# Substitutions in an antibody Fv against ribosomal protein eL33

The target is large ribosomal subunit protein eL33 from a Candidatus Bathyarchaeota archaeon.

Target sequence: MVKEKTEGLTYATVINFRIGLKTQKNNELLLKIPNIEDSSRAAGYIGKKVVCLLGSKKIHGKIVDVHGKNGVVRARFKKGLPGDVVGTKVLVF

Starting Fv, numbered sequentially along each chain: VH: EVQLQQSGGELAKPGASVKMSCKSSGYTYPIYQDHWAKQAAGAGLEWIGYIMEVLGYIAYNAAFKGKATLAADKSSSTAYMAAAALTSEDSAVYYCARRDFRRSQYWGQGTTLTVSS VL: DVLMTQAPLTLPVSLGDQASISCRSSQALDDDDFDFTLEWYLQKPGQSPALLIYKVSNRASGVPDRFSGSGSGTDFTLKISRVEAEDLGVYYCFQDVEFPLTFGGGTKLEIK

Predicted starting complex, target first:
């Protein structure tokens, strides 16, 4: 039986908005993917698509970088996200 | 292969409530949406909403807020739709459908609800 | 809400004909990088709906290559190159871009 690769679909928990030197980046989120605990494994997600299903529309984005050393990634979305997105989940493709 | 088995047809009086079930078997992928749709006699399909149990998300068509309530029970692999304050306009076939993100989707056989006038 | 308008409402054909079904949305459906946008369903007589086409033009598993989908923006088309008896039923377009998710009104494909 040929096993379909499952690495292309998972979810992540929104940890926070990305905070710049002086302001919050409303369209950028820090994400925690289950069982990804180091930057090397997190880097494998760069370029993967994300979607936020909170609210009346899908908000699409991509993982653009690793954040820190503990497996967190940063995603940039096409639109700003509401403040209550923190603690919710997004899909990762 | 995944199969969705819906609960049997219901005959209800106006003002009553009903709870329909949609039991799945054979599913292994944890990320999916369980959708519900209404089809009144001689009419097209109307989307009611979906539930994504793993993520804890529920989305409703505003036309069905207050009418329909969606739930799921992972331990029994069963999704539910309850409808309250029934009227004859609620008489329809109700379908459940499971969509996963690998393009597999499966439909139940439908549950017919008849609300007497 | 995104209104999905299908034409024709009834499409009488002879077996072996080409058939073309139109679906128009009240606002543009973005063609994005994700899996759920514009879909086509067939509901055969006495059956549940079944997926035919996803992401505008991709055939679902087991769907014959005589079915093809096309379109962009607000205008979408389902074509059947040679209609067979098993193709009869009601065809629905469906959008999964904006809540609430919405179906078209249906097109009944039937024998002349």
């Amino acid at each position: 039986m040929v096993k379909e690769k499952t690495e292309g679909l998972t979810y992540a928990t929104v940890i926070n908005f990305r905070i710049g030197l002086k302001t919050q980046k409303n369209n950028e989120l820090l994400l925690k993917i289950p069982n990804i605990e180091d930057s090397s494994r997190a880097a494998g997600y760069i370029g993967k698509k994300v979607v936020c299903l909170l609210g009346s529309k899908k908000i699409h984005g991509k993982i653009v970088d690793v954040h820190g050393k503990n497996g967190v990634v940063r995603a940039r979305f096409k639109k700003g996200l509401p403040g209550d997105v923190v603690g919710t989940k997004v899909l990762v493709f | 292969e995944v199969q969705l088995q819906q609960s049997g047809g219901e005959l209800a009086k106006p003002g009553a409530s009903v709870k329909m079930s949609c039991k799945s078997s054979g599913y292994t992928y944890p990320i999916y949406q369980d959708h519900w749709a209404k089809q009144a006699a001689g009419a097209g399909l109307e989307w009611i909403g979906y539930i994504m149990e793993v993520l804890g998300y529920i989305a409703y068509n505003a036309a069905f807020k207050g009418k329909a309530t969606l739930a799921a029970d992972k331990s029994s692999s069963t999704a539910y739709m309850a409808a309250a304050a029934l009227t004859s306009e609620d008489s329809a076939v109700y379908y459940c459908a499971r969509r996963d993100f690998r393009r597999s989707q499966y439909w139940g056989q439908g549950t017919t609800l008849t609300v007497s006038s | 809400d995104v209104l999905m308008t299908q034409a024709p409402l009834t499409l009488p054909v002879s077996l072996g004909d080409q058939a073309s079904i139109s679906c128009r949305s009240s606002q543009a459906l973005d063609d994005d990088d994700f899996d759920f946008t514009l879909e086509w369903y067939l509901q055969k007589p006495g059956q549940s709906p079944a997926l035919l086409i996803y992401k505008v033009s991709n055939r679902a598993s087991g769907v014959p290559d005589r079915f093809s989908g096309s379109g962009s923006g607000t205008d979408f088309t389902l074509k059947i190159s040679r209609v067979e008896a098993e193709d009869l039923g009601v065809y629905y377009c469906f959008q999964d871009v904006e809540f609430p998710l919405t179906f078209g009104g249906g097109t009944k494909l039937e024998i002349k």

Every structure and binding outcome here is a computed prediction, not a measurement.

## Step 1: heavy-chain F101L, light-chain D96N

Heavy-chain F101 rests on target L9, L91 and F93, while light-chain D96 makes a salt bridge and a backbone hydrogen bond with target K58. The variant scores far below the starting design, which remains the incumbent. No reliable pose emerges; losing the ring, the charge or both may be responsible.

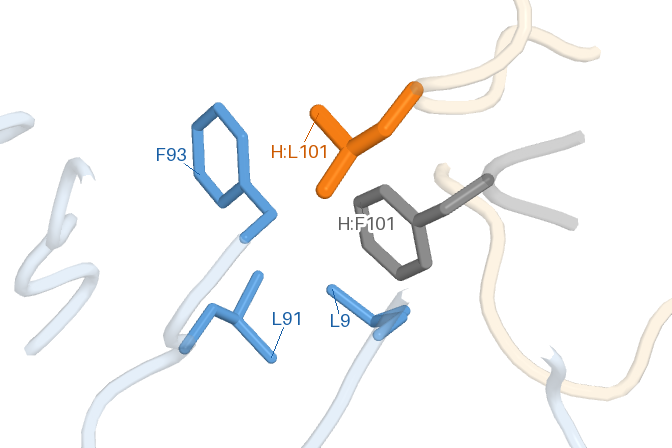
Heavy-chain F101L (old side chain gray, new orange) beside target L9, L91 and F93 (blue). In every panel, a dashed line is a polar contact in that particular model; some don't hold up in repeat predictions, and the text doesn't count them.

## Step 2: heavy-chain Y57Q, light-chain D96F/F99Y

Heavy-chain Y57 touches target L53 and hydrogen-bonds to the K89 backbone. Light-chain D96 and F99 engage target K58 and S56, respectively. Predicted binding is reduced. The Fv cannot be placed confidently, perhaps because an aromatic contact and a charge pair are removed together.

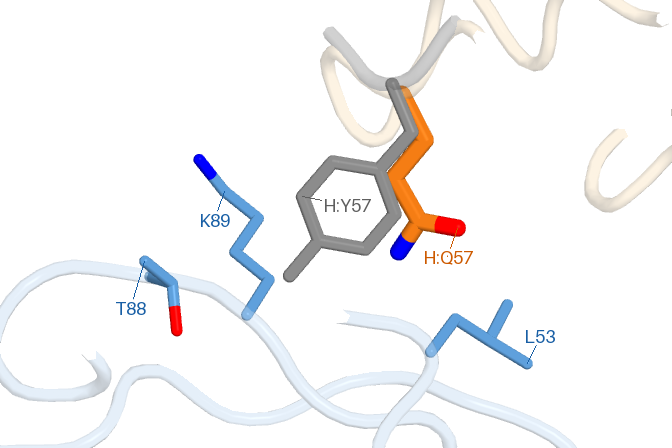
Heavy-chain Y57Q overlaid on the earlier pose, with target L53, T88 and K89.

## Step 3: heavy-chain L55D, light-chain D33E/E98L

Heavy-chain L55 lies against target Y11, K89 and L91. Light-chain D33 grazes target K49 and K62, and light-chain E98 contacts target K57. The variant is far inferior by the score, and its placement is uncertain. Putting a carboxylate into largely nonpolar packing is one plausible cost.

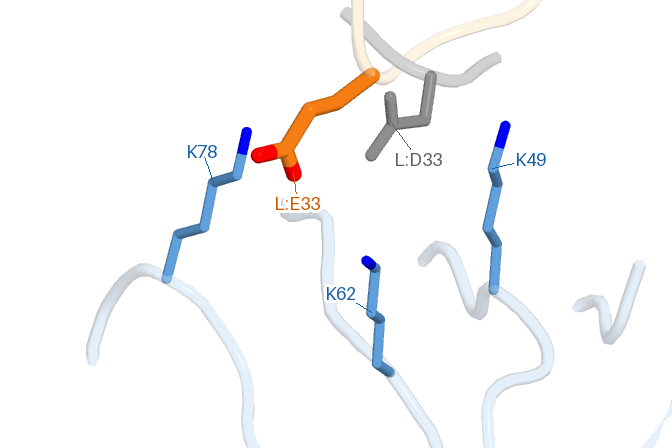
Light-chain D33E overlaid on the earlier pose, with target K49, K62 and K78.

## Step 4: heavy-chain L55Y, light-chain D32T/F36E

Heavy-chain L55 gives way to a ring beside target Y11, K89 and L91. Light-chain D32 has no steady partner, and light-chain F36 brushes target K58. The modelled interface deteriorates sharply, leaving no dependable pose. Tyrosine may fit poorly where leucine sat, though its effect is not isolated.

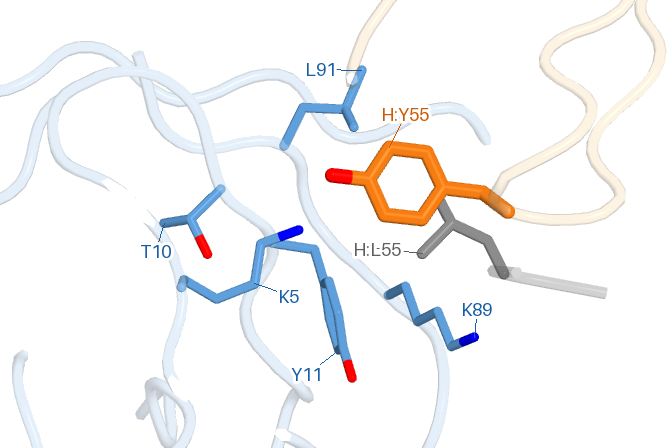
Heavy-chain L55Y with target K5, T10, Y11, K89 and L91.

## Step 5: heavy-chain Y50F/R102Y, light-chain D96E

Heavy-chain Y50 skims target L53, heavy-chain R102 skims target E4, K5 and T6, and light-chain D96 pairs with target K58. Predicted binding is essentially unchanged, so the incumbent stays. In a shifted pose, heavy-chain Y102 meets target T6, while light-chain E96 keeps the backbone hydrogen bond without the salt bridge. Gains and losses may cancel.

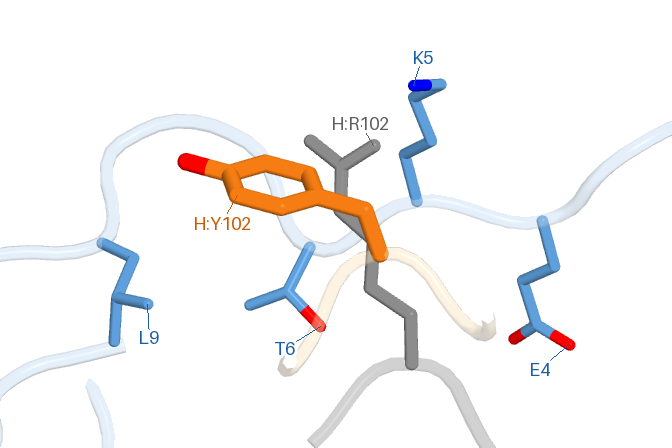
Heavy-chain R102Y with target E4, K5, T6 and L9.

## Step 6: heavy-chain F101Y, light-chain T37Y/V97Y

Heavy-chain F101 covers target L9, L91 and F93. Light-chain T37 makes no lasting contact, and light-chain V97 only just reaches target K58. The modelled interface improves, and this variant becomes the incumbent.

Heavy-chain Y101 retains target L9 and F93. Both light-chain tyrosines pack against target H60, and Y97 hydrogen-bonds to target K78 and, through its backbone, to H60. The pose shifts, giving light-chain D31 and D33 salt bridges to target K49 and K62. Bringing acidic CDR-L1 onto this basic surface probably outweighs the contacts lost at target S56 and K57.

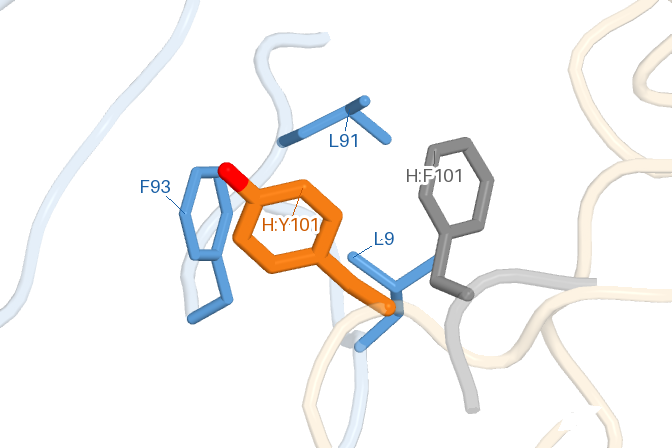
Heavy-chain F101Y with target L9, L91 and F93.

## Step 7: heavy-chain Y57F/Y101W, light-chain D32F

Heavy-chain Y57 now contacts target L53 and the G55 backbone, heavy-chain Y101 touches target L9 and F93, and light-chain D32 grazes target K78. The variant scores above the incumbent and replaces it.

With another shift in pose, light-chain F32 spreads across target G61, K62, R76, F77 and K78. Heavy-chain F57 meets target L53 and L54, and heavy-chain W101 moves to target E7, G8 and L9. A ring can pack along the aliphatic stems of lysine and arginine, making F32 a likely contributor, although the three substitutions are not separated.

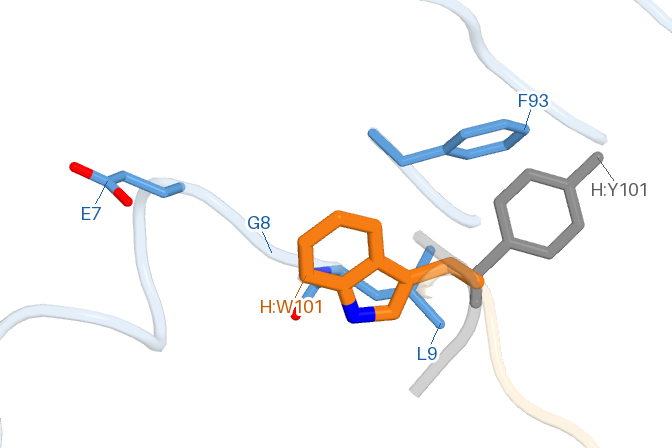
Heavy-chain Y101W with target E7, G8, L9 and F93.

## Step 8: heavy-chain W101Y/R103Y

In CDR-H3, W101 lies on target E7, G8 and L9, while R103 has no stable target contact. Predicted binding is improved, and both substitutions carry forward. Heavy-chain Y101 settles on target L9 and L91, which may offer better hydrophobic packing. Heavy-chain Y103 finds no partner, so contacts cannot explain any part it plays.

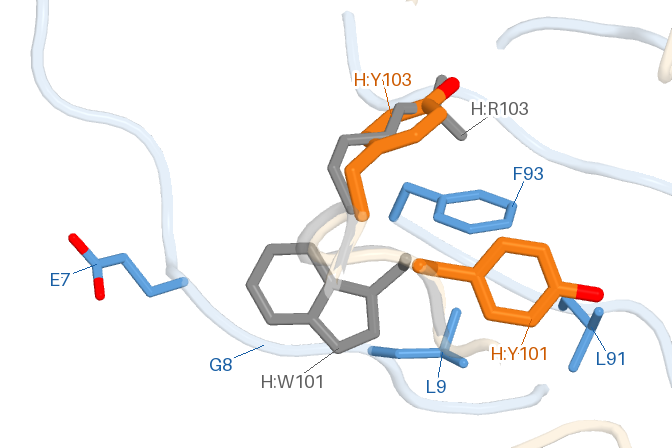
Heavy-chain W101Y/R103Y with target E7, G8, L9, L91 and F93.

## Step 9: light-chain D30Y/D31G/Y97H

Light-chain D30 bonds through its backbone to target K78, light-chain D31 pairs with target K49, and light-chain D31 and Y97 both touch target H60. The variant scores far below the incumbent. The new Y30 and H97 preserve their predecessors' contacts, but target K49 loses its salt bridges to light-chain positions 31 and 33. Removing two acids probably weakens charge complementarity.

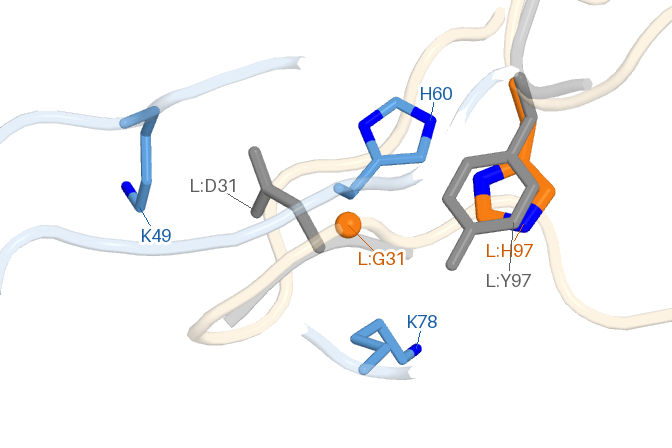
Light-chain D31G/Y97H with target K49, H60 and K78.

## Step 10: heavy-chain I31V, light-chain N58D

Heavy-chain I31 touches target L9; light-chain N58 has no steady contact. The modelled interface deteriorates greatly. Heavy-chain V31 reaches target L9 and T10, but heavy-chain Y101 loses L9. Target K49 trades salt bridges with light-chain D33 and D35 for contacts with light-chain Y37. These indirect losses may matter, since contacts at the substituted positions do not explain the drop.

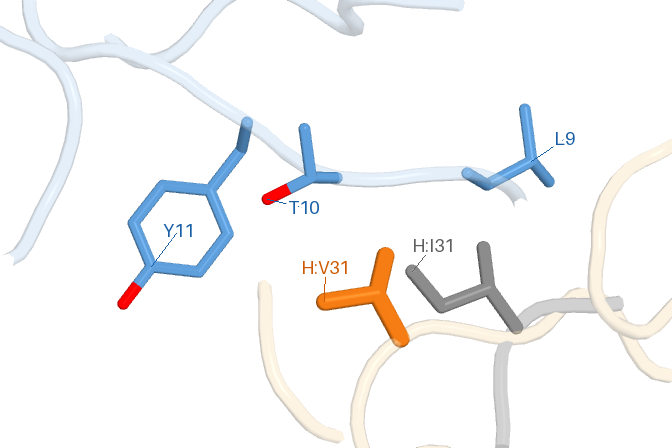
Heavy-chain I31V with target L9, T10 and Y11.

## Step 11: light-chain D31L/Y37S/F99W

Light-chain D31 pairs with target K49 and, like light-chain Y37, touches target H60. Light-chain F99 lies along target L53, S56, K57 and K58. Predicted binding is strongly reduced. The pose shifts and W99 additionally reaches target G55, but the new L31 and S37 disengage. Extra bulk apparently cannot make up for the lost charge pair and packing.

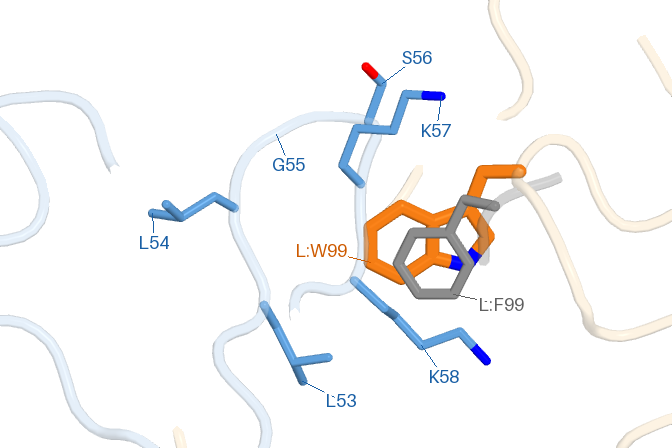
Light-chain F99W with target L53 through K58.

## Step 12: light-chain D30V/Y37L/Y97F

The light-chain D30 backbone bonds to target K78, and both tyrosines contact target H60. By the score, the result is far inferior. Light-chain V30 and F97 keep those interactions, but L37 scarcely reaches the histidine. Target K49 loses its bridge to light-chain D33 and sits near light-chain K55, suggesting charge repulsion on top of thinner packing.

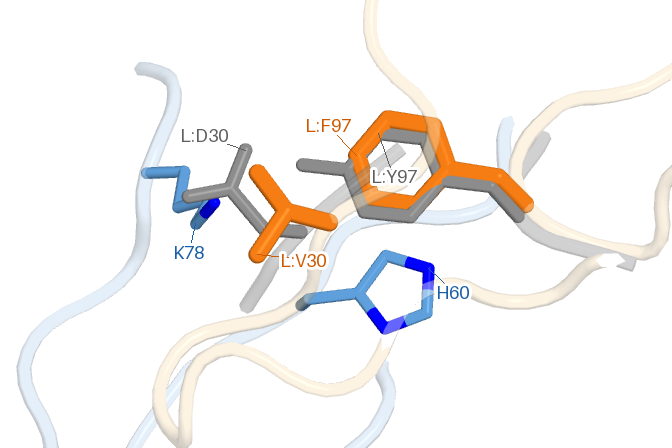
Light-chain D30V/Y97F with target H60 and K78.

## Step 13: heavy-chain Q33E, light-chain F32L

Heavy-chain Q33 lacks a steady partner, while light-chain F32 covers target G61, K62, R76, F77 and K78. The variant scores about level with the incumbent, which is kept. Heavy-chain E33 stays unengaged, and light-chain L32 retains all of that patch except F77, suggesting that a sizeable aliphatic group can stand in for the ring.

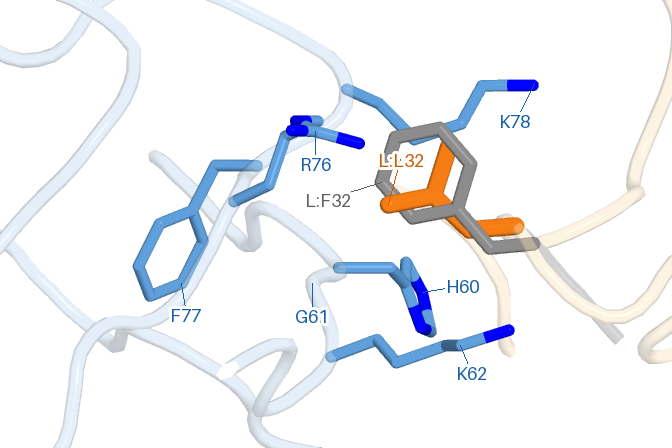
Light-chain F32L with target H60, G61, K62, R76, F77 and K78.

## Step 14: heavy-chain F57Y, light-chain F32G

Heavy-chain F57 rests on target L53, and light-chain F32 occupies the patch around target K62 and R76. Predicted binding is greatly reduced. Heavy-chain Y57 keeps L53 and adds a hydrogen bond to the target G55 backbone, whereas light-chain G32 merely brushes target K78. The vacated patch is the likelier cause.

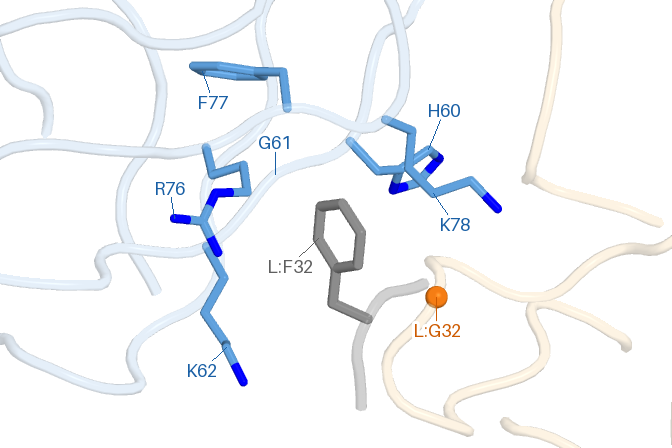
Light-chain F32G with target H60, G61, K62, R76, F77 and K78.

## Step 15: heavy-chain L55D/F57V, light-chain Y37R

Heavy-chain L55 contacts target Y11, K89 and L91, heavy-chain F57 contacts target L53, and light-chain Y37 contacts target H60. The variant scores far below the incumbent and has no trustworthy pose. Reduced hydrophobic packing and an arginine facing a basic surface could both contribute.

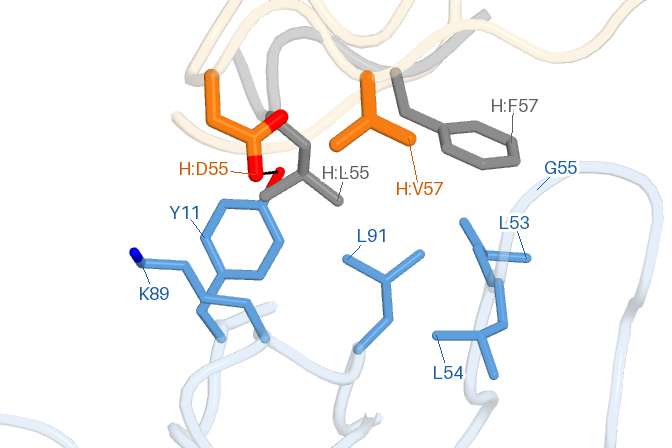
Heavy-chain L55D/F57V with target Y11, L53, L54, G55, K89 and L91.

## Step 16: heavy-chain I31L/Y101F, light-chain Y97R

Both heavy-chain residues touch target L9, with Y101 also reaching target L91; light-chain Y97 engages target H60. The modelled interface deteriorates severely. All three replacements stay in contact, but light-chain D30 and D33 lose their bonds to target K78 and K49, and light-chain K55 comes near K49. The added positive charge may unsettle this electrostatic network.

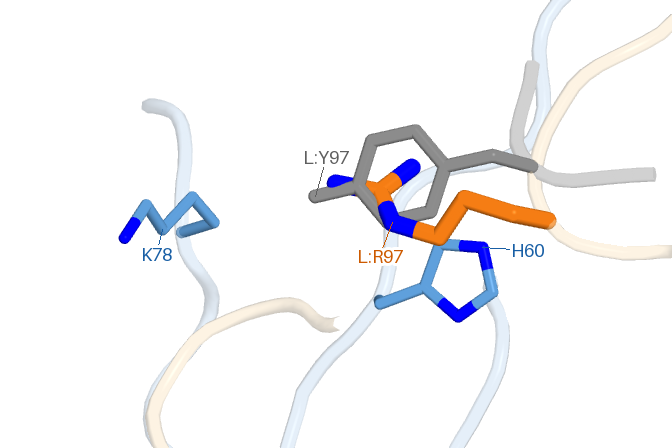
Light-chain Y97R with target H60 and K78.

## The final design

The step 8 design is the best overall and scores far above the start. It carries heavy-chain Y57F/F101Y/R103Y and light-chain D32F/T37Y/V97Y, and its interface is confidently predicted.

Final sequence: VH: EVQLQQSGGELAKPGASVKMSCKSSGYTYPIYQDHWAKQAAGAGLEWIGYIMEVLGFIAYNAAFKGKATLAADKSSSTAYMAAAALTSEDSAVYYCARRDYRYSQYWGQGTTLTVSS VL: DVLMTQAPLTLPVSLGDQASISCRSSQALDDFDFDFYLEWYLQKPGQSPALLIYKVSNRASGVPDRFSGSGSGTDFTLKISRVEAEDLGVYYCFQDYEFPLTFGGGTKLEIK

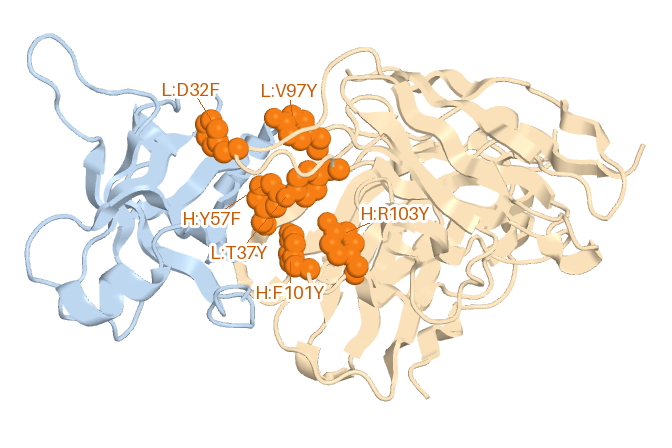
The final complex, with the target pale blue, the binder pale orange and side chains that differ from the start as orange spheres.

## What this target wants

On the heavy chain, the predictions favor nonpolar or aromatic side chains at I31, M52, L55, F57 and Y101, together covering target L9, Y11, L53 and L91.

On the light chain, they favor acids facing lysines: D31, D33 and D35 around target K49 and K62, D96 at target K58, and E98 at target K79. Among these charges, light-chain Y37 and Y97 pack against target H60, and light-chain F99 lines target L53 and S56 through K58. Light-chain position 32 suits a substantial hydrophobe, with phenylalanine and leucine faring similarly.

The predictions argue against aspartate or tyrosine at heavy-chain 55, glycine at light-chain 32, removing the light-chain D31 acid, and replacing the tyrosines beside target H60 with smaller or positively charged residues. These substitutions all come in combinations, so their individual costs remain inferences.